The target was ribosome-binding factor A from bacteria.

Target sequence: MPDEKRKRRIEELIQRELGRILLKHPKRGIFTKITLTSVSIAADLSVAKVFFSVFDEIKAEEAKKMLQEEAVFLRKSLAHDLNLRLTPRLNFIYDESIKRGQKLSELIDAAVASDERKRDT

Starting minibinder: SERNKYIYYELMKYGKFISLMMEQTGEAVAGGDLERLREFREVNREYQELLDELSPDTPVLKFRETFKKSEALAEKFLALVEKYQ

The two are predicted to dock like this:
């Protein structure tokens, strides 16, 4: 089993190489709207959780469906590029961090309102 | 204050996430076209400059104004994506 340092290096390598594969895909316009945000591999290297998000108007579910439909191709391409005997299966998970913007706006607005009440005693 | 530090660090974490998405999407959509890539990178640079104006000591009104400006830059970025699709 890899230690934490080697595990992190493998995760970073998978993220970089998988991003390259998506850009070289024959229908790369489909994948230009998907960003890989992180990779987390199982200790036994059997599965890689590949976190992704979408910036534009493609729905998260539609993006996930497209990634899942191509998962076998993407895994094969990754195995070829990394020259690994055992390449993890890819499990694509939507990264909801894009939704933090609304919560952050609410926190800021609440803080402004709080400060205005203190000034308006 | 602890509240303002929390808002600062959450805003910076979110901003770095958005900037990463801008970088990766801009490179993908530009497709090797250097002038398109410059346009995407300029928007991302302006976005990062907005974040660089902030500190844990920034007044809350400035956080709100900067966040609103950053959302306008994100909209500008999406318009470029649609323009070059």
């Amino acid at each position: 089993m890899p230690d934490e340092k080697r595990k992190r290096r493998i995760e970073e390598l998978i993220q970089r190489e998988l991003g390259r594969i998506l850009l070289k895909h024959p229908k790369r316009g489909i994948f230009t709207k998907i960003t890989l945000t992180s990779v987390s591999i199982a200790a036994d290297l059997s599965v890689a959780k590949v976190f992704f998000s979408v910036f534009d108007e493609i729905k998260a579910e539609e993006a996930k469906k497209m990634l899942q439909e191509e998962a076998v191709f993407l895994r094969k391409s990754l195995a070829h590029d990394l020259n690994l005997r055992l390449t993890p299966r890819l499990n694509f998970i939507y990264d909801e961090s894009i939704k933090r913007g609304q919560k952050l706006s609410e926190l800021i607005d609440a803080a402004v309102a709080s400060d205005e009440r203190k000034r308006d005693t | 204050s602890e509240r303002n530090k929390y808002i600062y660090y959450e805003l910076m974490k979110y901003g770095k996430f958005i900037s990463l998405m801008m970088e990766q999407t801009g490179e993908a959509v530009a497709g090797g076209d250097l002038e398109r890539l410059r346009e995407f990178r300029e928007v991302n640079r302006e976005y990062q400059e907005l974040l660089d104006e902030l500190s844990p000591d920034t007044p809350v009104l400035k956080f709100r104004e900067t966040f609103k400006k950053s959302e306008a830059l994100a909209e500008k970025f999406l318009a470029l994506v649609e323009k070059y699709q």

Nothing was measured at the bench: the structures and all effects on binding were a model's predictions.

The first mutant was A28T+F63H+E82R. Binder A28 had rested on target T32 with a backbone hydrogen bond to target R28, F63 had lain against target I108, and E82 had lacked a steady partner. The modelled interaction got stronger, and this became the running best. T28 touched target L23 and T32 and hydrogen-bonded to the T32 backbone, R82 formed a salt bridge with target D56, and H63 only grazed I108. Either new polar contact could have helped, but their effects were not separated.

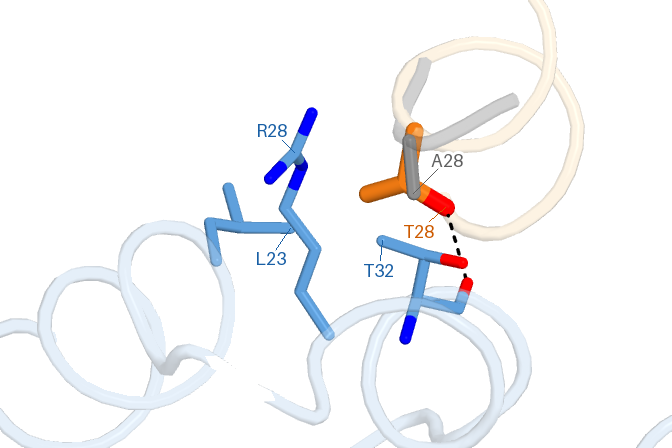
A28T beside target L23, R28 and T32, with the old side chain gray, the new one orange and target residues blue. Only one of the repeated predictions is pictured each time, with dashes for its possible hydrogen bonds; the text counts only contacts that most of the models share.

Y6V+L78R+R82L changed the binder tyrosine on target L107, the leucine on target F55 and D56, and the arginine paired with D56. It ranked lower than the running best. V6 lost contact and L82 hardly reached D56, although R78 stayed on F55 and hydrogen-bonded to its backbone. That bond probably could not repay the lost packing and salt bridge.

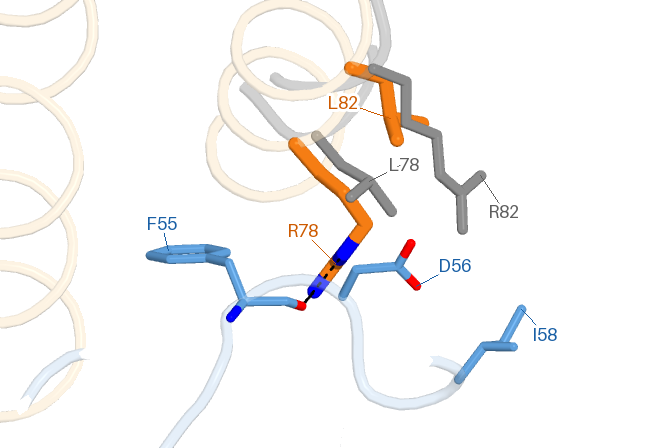
L78R and R82L near target F55, D56 and I58.

Next came Y14F+R64Q+F67V+R82A. Binder Y14 and F67 had together covered the target helix from I98 to I108, while R64 and R82 had paired with target D109 and D56. The mutant came out behind in the prediction. F14 no longer touched target L104, V67 only skimmed the helix, and both salt bridges went, though Q64 hydrogen-bonded to D109. Thinner packing and fewer charge pairs were both plausible causes.

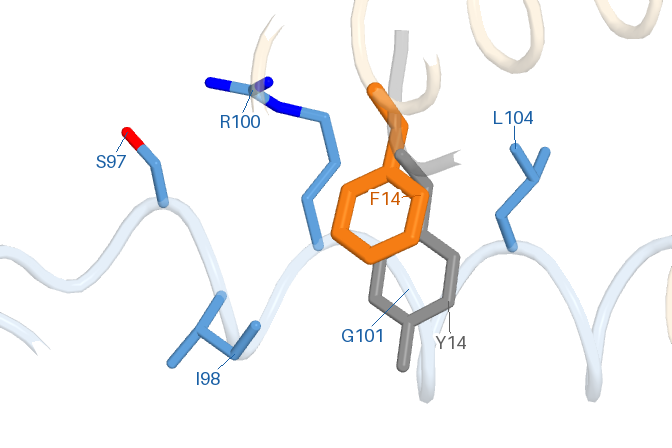
Y14F among target S97, I98, R100, G101 and L104.

In Y14N+F17S+Q24F+F67N, the same two binder rings were replaced, along with F17, which had sat on target T37, D95, S97 and I98, and Q24, which had touched target T35. The modelled interaction became far weaker. F24 stayed on T35, and the small polar residues all found hydrogen bonds on the target: N14 to S97 and R100, S17 to S97, and N67 to S105. Such bonds compete with water, and they seemed a poor exchange for so much aromatic surface.

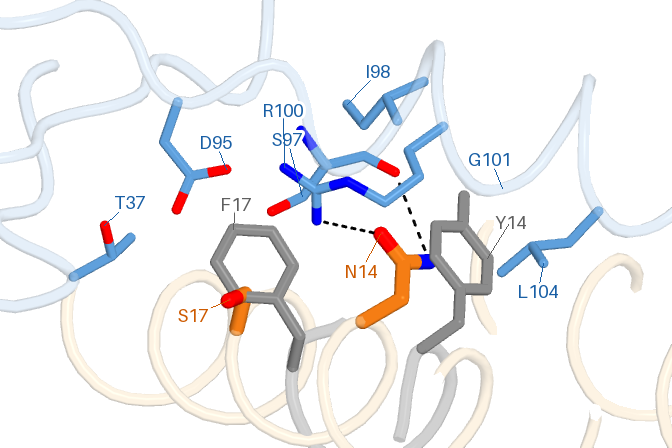
Y14N and F17S with target T37, D95, S97, I98, R100, G101 and L104.

F17W+F67Q+F77Y+Q85T altered the binder rings lying on target I98, L104 and F55, respectively, and the terminal glutamine that had hydrogen-bonded to target K33. This ranked lower. W17 added contact with target S53 and a hydrogen bond to D95, and Y77 remained on F55. However, Q67 gave up target G101 and L104 while bonding to S105, and T85 lost the bond to K33. Those losses may have outweighed anything the larger ring offered.

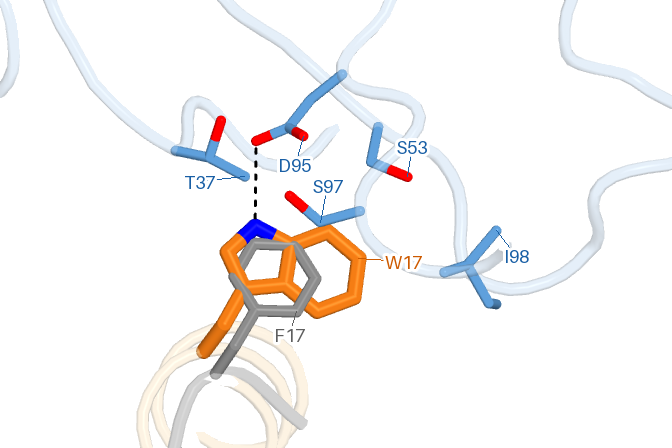
F17W against target T37, S53, D95, S97 and I98.

The single mutation T28V swapped a hydroxyl for a methyl where the binder had touched target L23 and hydrogen-bonded to the T32 backbone. The predicted interaction weakened. Valine still met L23 and T32 but could not make the bond, and the distant salt bridge from binder R64 to target D109 also disappeared. Since the two side chains are nearly the same shape, the comparison suggested that the hydroxyl was useful.

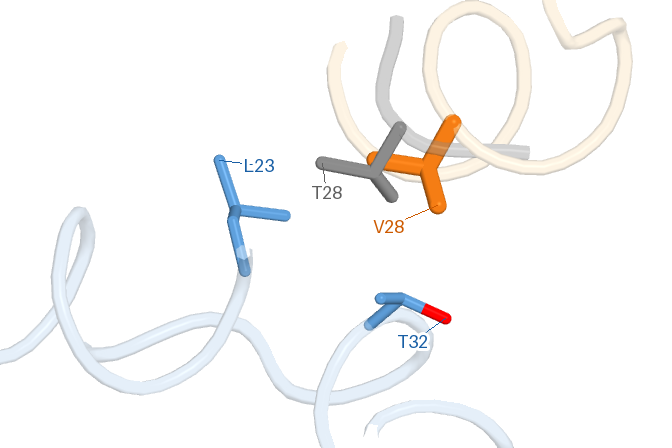
T28V next to target L23 and T32.

R3F+Y14T+R64K replaced binder R3, which had held target D115 and the backbone of A111, Y14 on the target helix around G101, and R64, the partner of target D109. It fell far behind in the prediction. The model could not place the binder reliably, so there were no new contacts to read. Disturbing several separate anchors at once may have been too much.

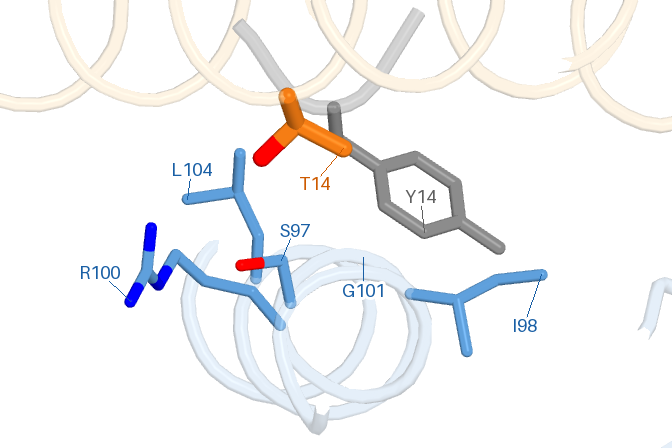
Y14T with target S97, I98, R100, G101 and L104.

I7Q+Q24K+V60L+L61G involved binder I7 on target L107 and I108, Q24 on target T35, and V60 and L61 around target V112. The mutant ranked far lower. Q7 and K24 kept their neighbours, but L60 touched only target A111, and G61 made no lasting contact. Likely costs included a polar amide against hydrophobic residues, less cover for V112, and a flexible glycine within a helix.

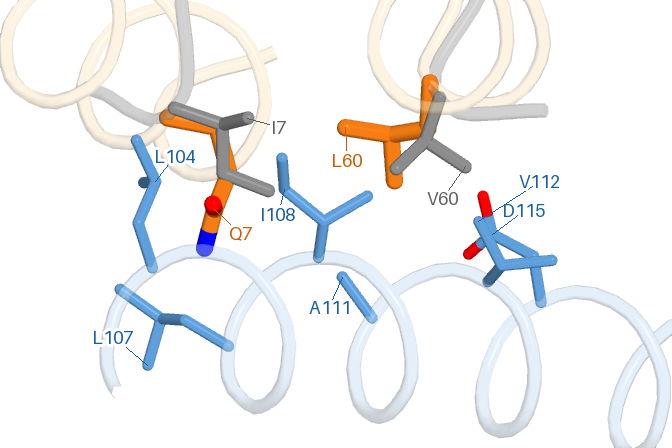
I7Q and V60L along target L104, L107, I108, A111, V112 and D115.

T28F put a ring in place of the binder threonine that had met target L23 and T32. The modelled interaction got weaker. F28 kept both contacts and also reached target G19, but, as with valine, the hydrogen bond to T32 and the salt bridge from binder R64 were lost. Extra hydrophobic surface apparently did not substitute for threonine.

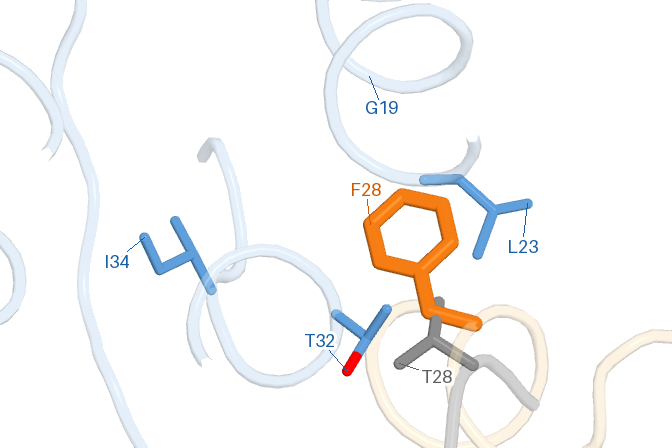
T28F beside target G19, L23, T32 and I34.

Y14H exchanged only the binder ring that had lain across target I98, R100, G101 and L104. The ranking was essentially unchanged, and the running best kept its tyrosine. H14 touched just G101 and L104, which implied that a smaller, more polar ring could serve here without all of tyrosine's contacts.

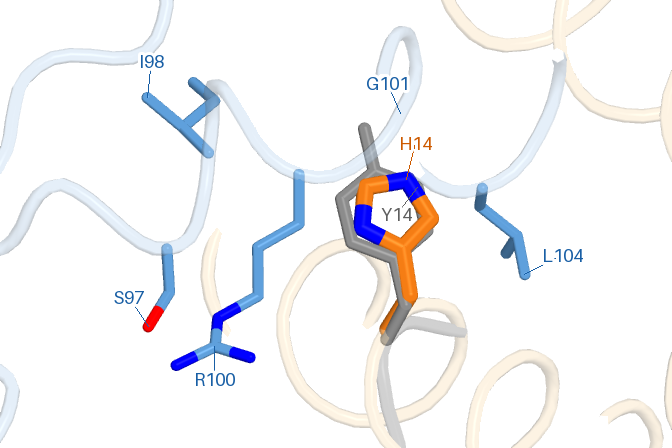
Y14H among target S97, I98, R100, G101 and L104.

L11F+Q24L+F67H+R82E changed binder L11 on target L104, Q24 on target T35, F67 on the target helix from G101 to I108, and R82 opposite target D56. It came out ahead in the prediction, and all four mutations were carried forward. On the target, F11 now spanned L104 and I108, L24 covered T35 and T37, H67 hydrogen-bonded to S105 while touching I108, and E82 paired with K33. Binder Y6 and E10 also gained polar contacts with target K103 and R100, while binder I7 loosened. Perhaps the larger F11 supplied enough packing to make a polar residue at 67 affordable, though no mutation could be credited alone.

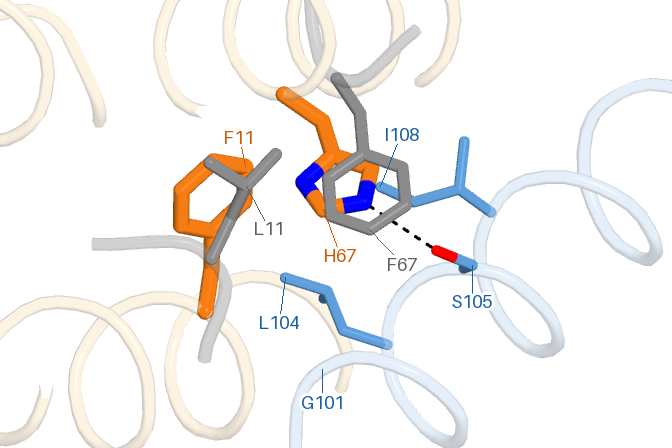
F67H and L11F against target G101, L104, S105 and I108.

On that background, F11M+T28M+E71D replaced the binder ring on target L104 and I108, the threonine that now touched only target L23, and a glutamate at the fringe of target S105. The mutant ranked far lower. No dependable binding geometry emerged, so contacts could not explain the drop or assign it to one mutation.

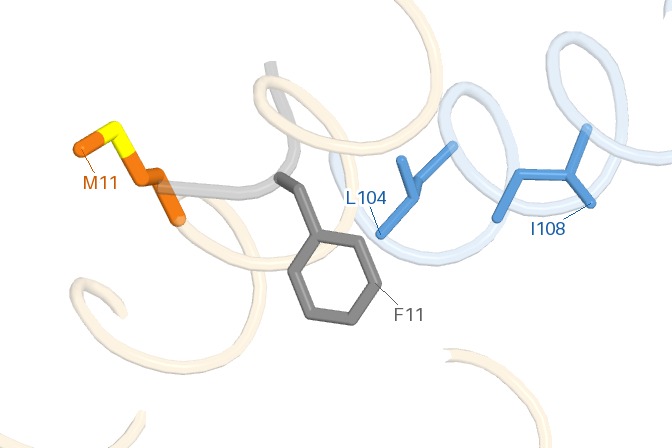
F11M by target L104 and I108, with the mutant superimposed on the earlier design's pose.

L34K lay in the binder's second helix, where the leucine had made no persistent contact with the target. The modelled interaction got stronger, making this the running best. K34 did not engage the target either, so the contacts offered no explanation. An indirect effect on the helical bundle or its overall charge was possible.

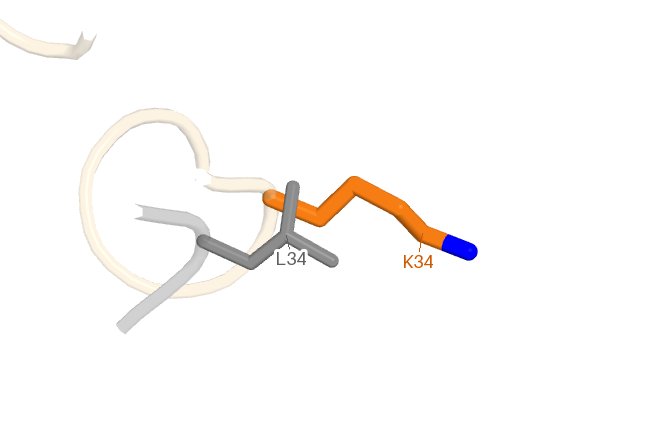
L34K on the binder, with no target residue near enough to be drawn.

T28E+H67S+L78I altered binder T28 on target G19 and L23, H67 on target L104, S105 and I108, and L78 on target F55. The prediction put it behind the running best. I78 stayed on F55, but E28 lost L23, and S67 merely brushed I108, with no hydrogen bond to S105. Serine was probably too short, and a carboxylate may have been a poor neighbour for leucine.

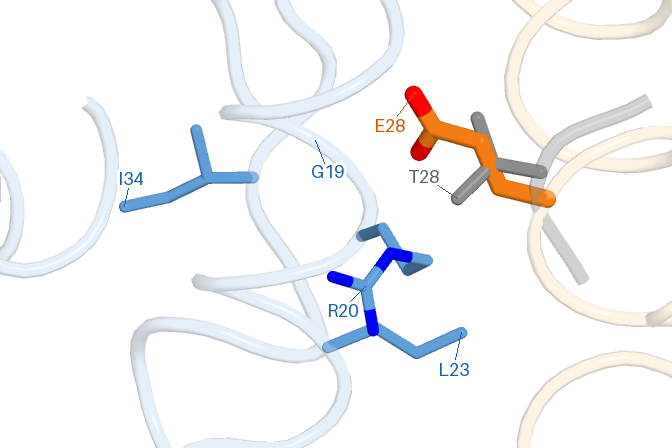
T28E near target G19, R20, L23 and I34.

I7V+F11M+F17K+L61F combined changes at two lightly engaged binder residues, I7 and L61, with replacement of F11 on target L104 and I108 and F17 on target T37, D95, S97 and I98. The predicted interaction was much weaker. V7 met target L107, M11 retained its partners, and F61 remained marginal. K17 formed a salt bridge with D95 and kept I98 but left T37 and S97. I suspected the missing ring at 17 most, although M11 had also appeared in an earlier large drop.

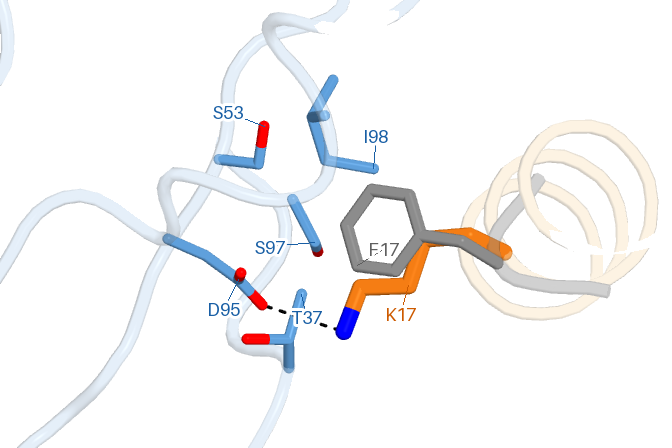
F17K with target T37, S53, D95, S97 and I98.

T28A returned the binder residue on target G19 and L23 to its original alanine. This ranked far lower, and the model no longer settled on a trustworthy complex. Alanine had been compatible with a pose in the starting design, so the reliance on threonine seemed to depend on the other mutations. The hydrogen bond to target T32 was already absent from the running best, and the remaining contacts did not explain so large an effect.

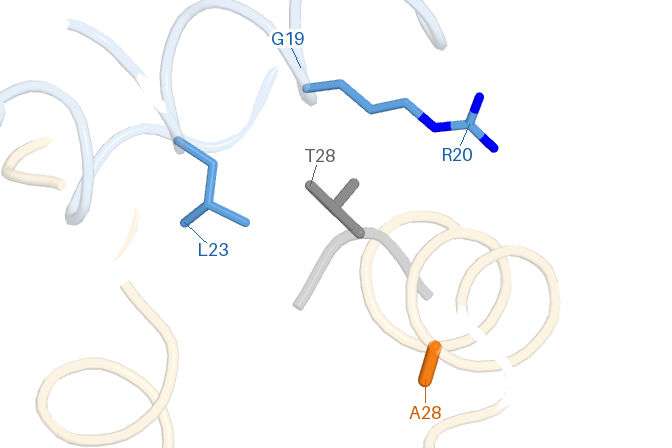
T28A near target G19, R20 and L23, with the mutant overlaid on the earlier design's pose.

T28A+T58S+R64K joined that reversion to changes at binder T58, a loop residue without a regular target partner, and R64, which had rested on target I108 and V112. It too came out far behind in the prediction, with its placement uncertain. T28A alone had been enough for such a fall, and the two conservative mutations did not rescue it.

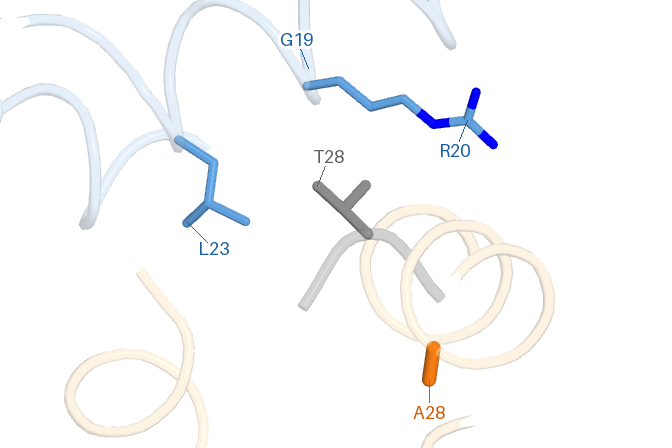
T28A from the triple mutant beside target G19, R20 and L23, laid onto the earlier design's pose.

The best design overall was therefore L11F+Q24L+A28T+L34K+F63H+F67H, with position 82 back at its original glutamate. It ranked far higher than the start, and its interface was predicted with confidence.

Final sequence: SERNKYIYYEFMKYGKFISLMMELTGETVAGGDKERLREFREVNREYQELLDELSPDTPVLKHRETHKKSEALAEKFLALVEKYQ

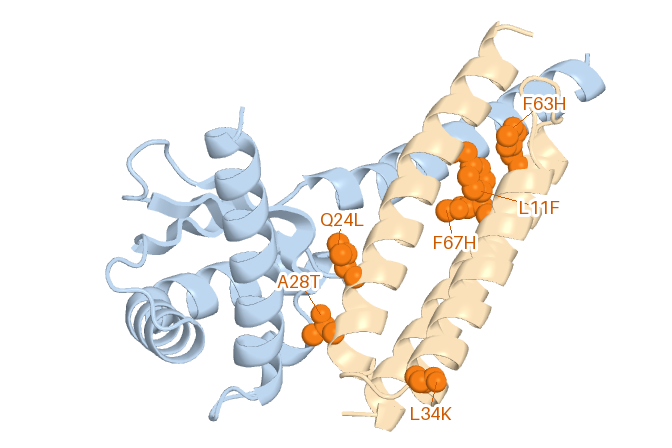
The final complex, with the target pale blue, the binder pale orange and side chains that differ from the start as orange spheres.

Taken together, the predictions favored a binder whose first and third helices covered the target's hydrophobic surface, with polar contacts alongside. Around target L104, S105 and I108, the preferred combination included phenylalanine at binder position 11 and a histidine at 67 that could both pack and hydrogen-bond. Near target I98 and G101, the better designs kept F17 and a ring at 14, where tyrosine and histidine did about equally well. Binder M21, M22, L24, F77 and L78 supplied nonpolar cover for target T35, T37 and F55, and V60 and R64 lay on target V112. Binder R3, Y6 and E10 provided polar partners for target D115, K103 and R100.

The clearest single preferences were threonine at binder position 28, beside target L23, where it outranked valine, phenylalanine and alanine, and lysine over leucine at 34, away from the interface. The predictions disfavored mutants that traded interface rings for small or flexible polar side chains, even when new hydrogen bonds or salt bridges formed, and those that thinned the packing on target L107 to V112, although both lessons rested on mutations made in combination.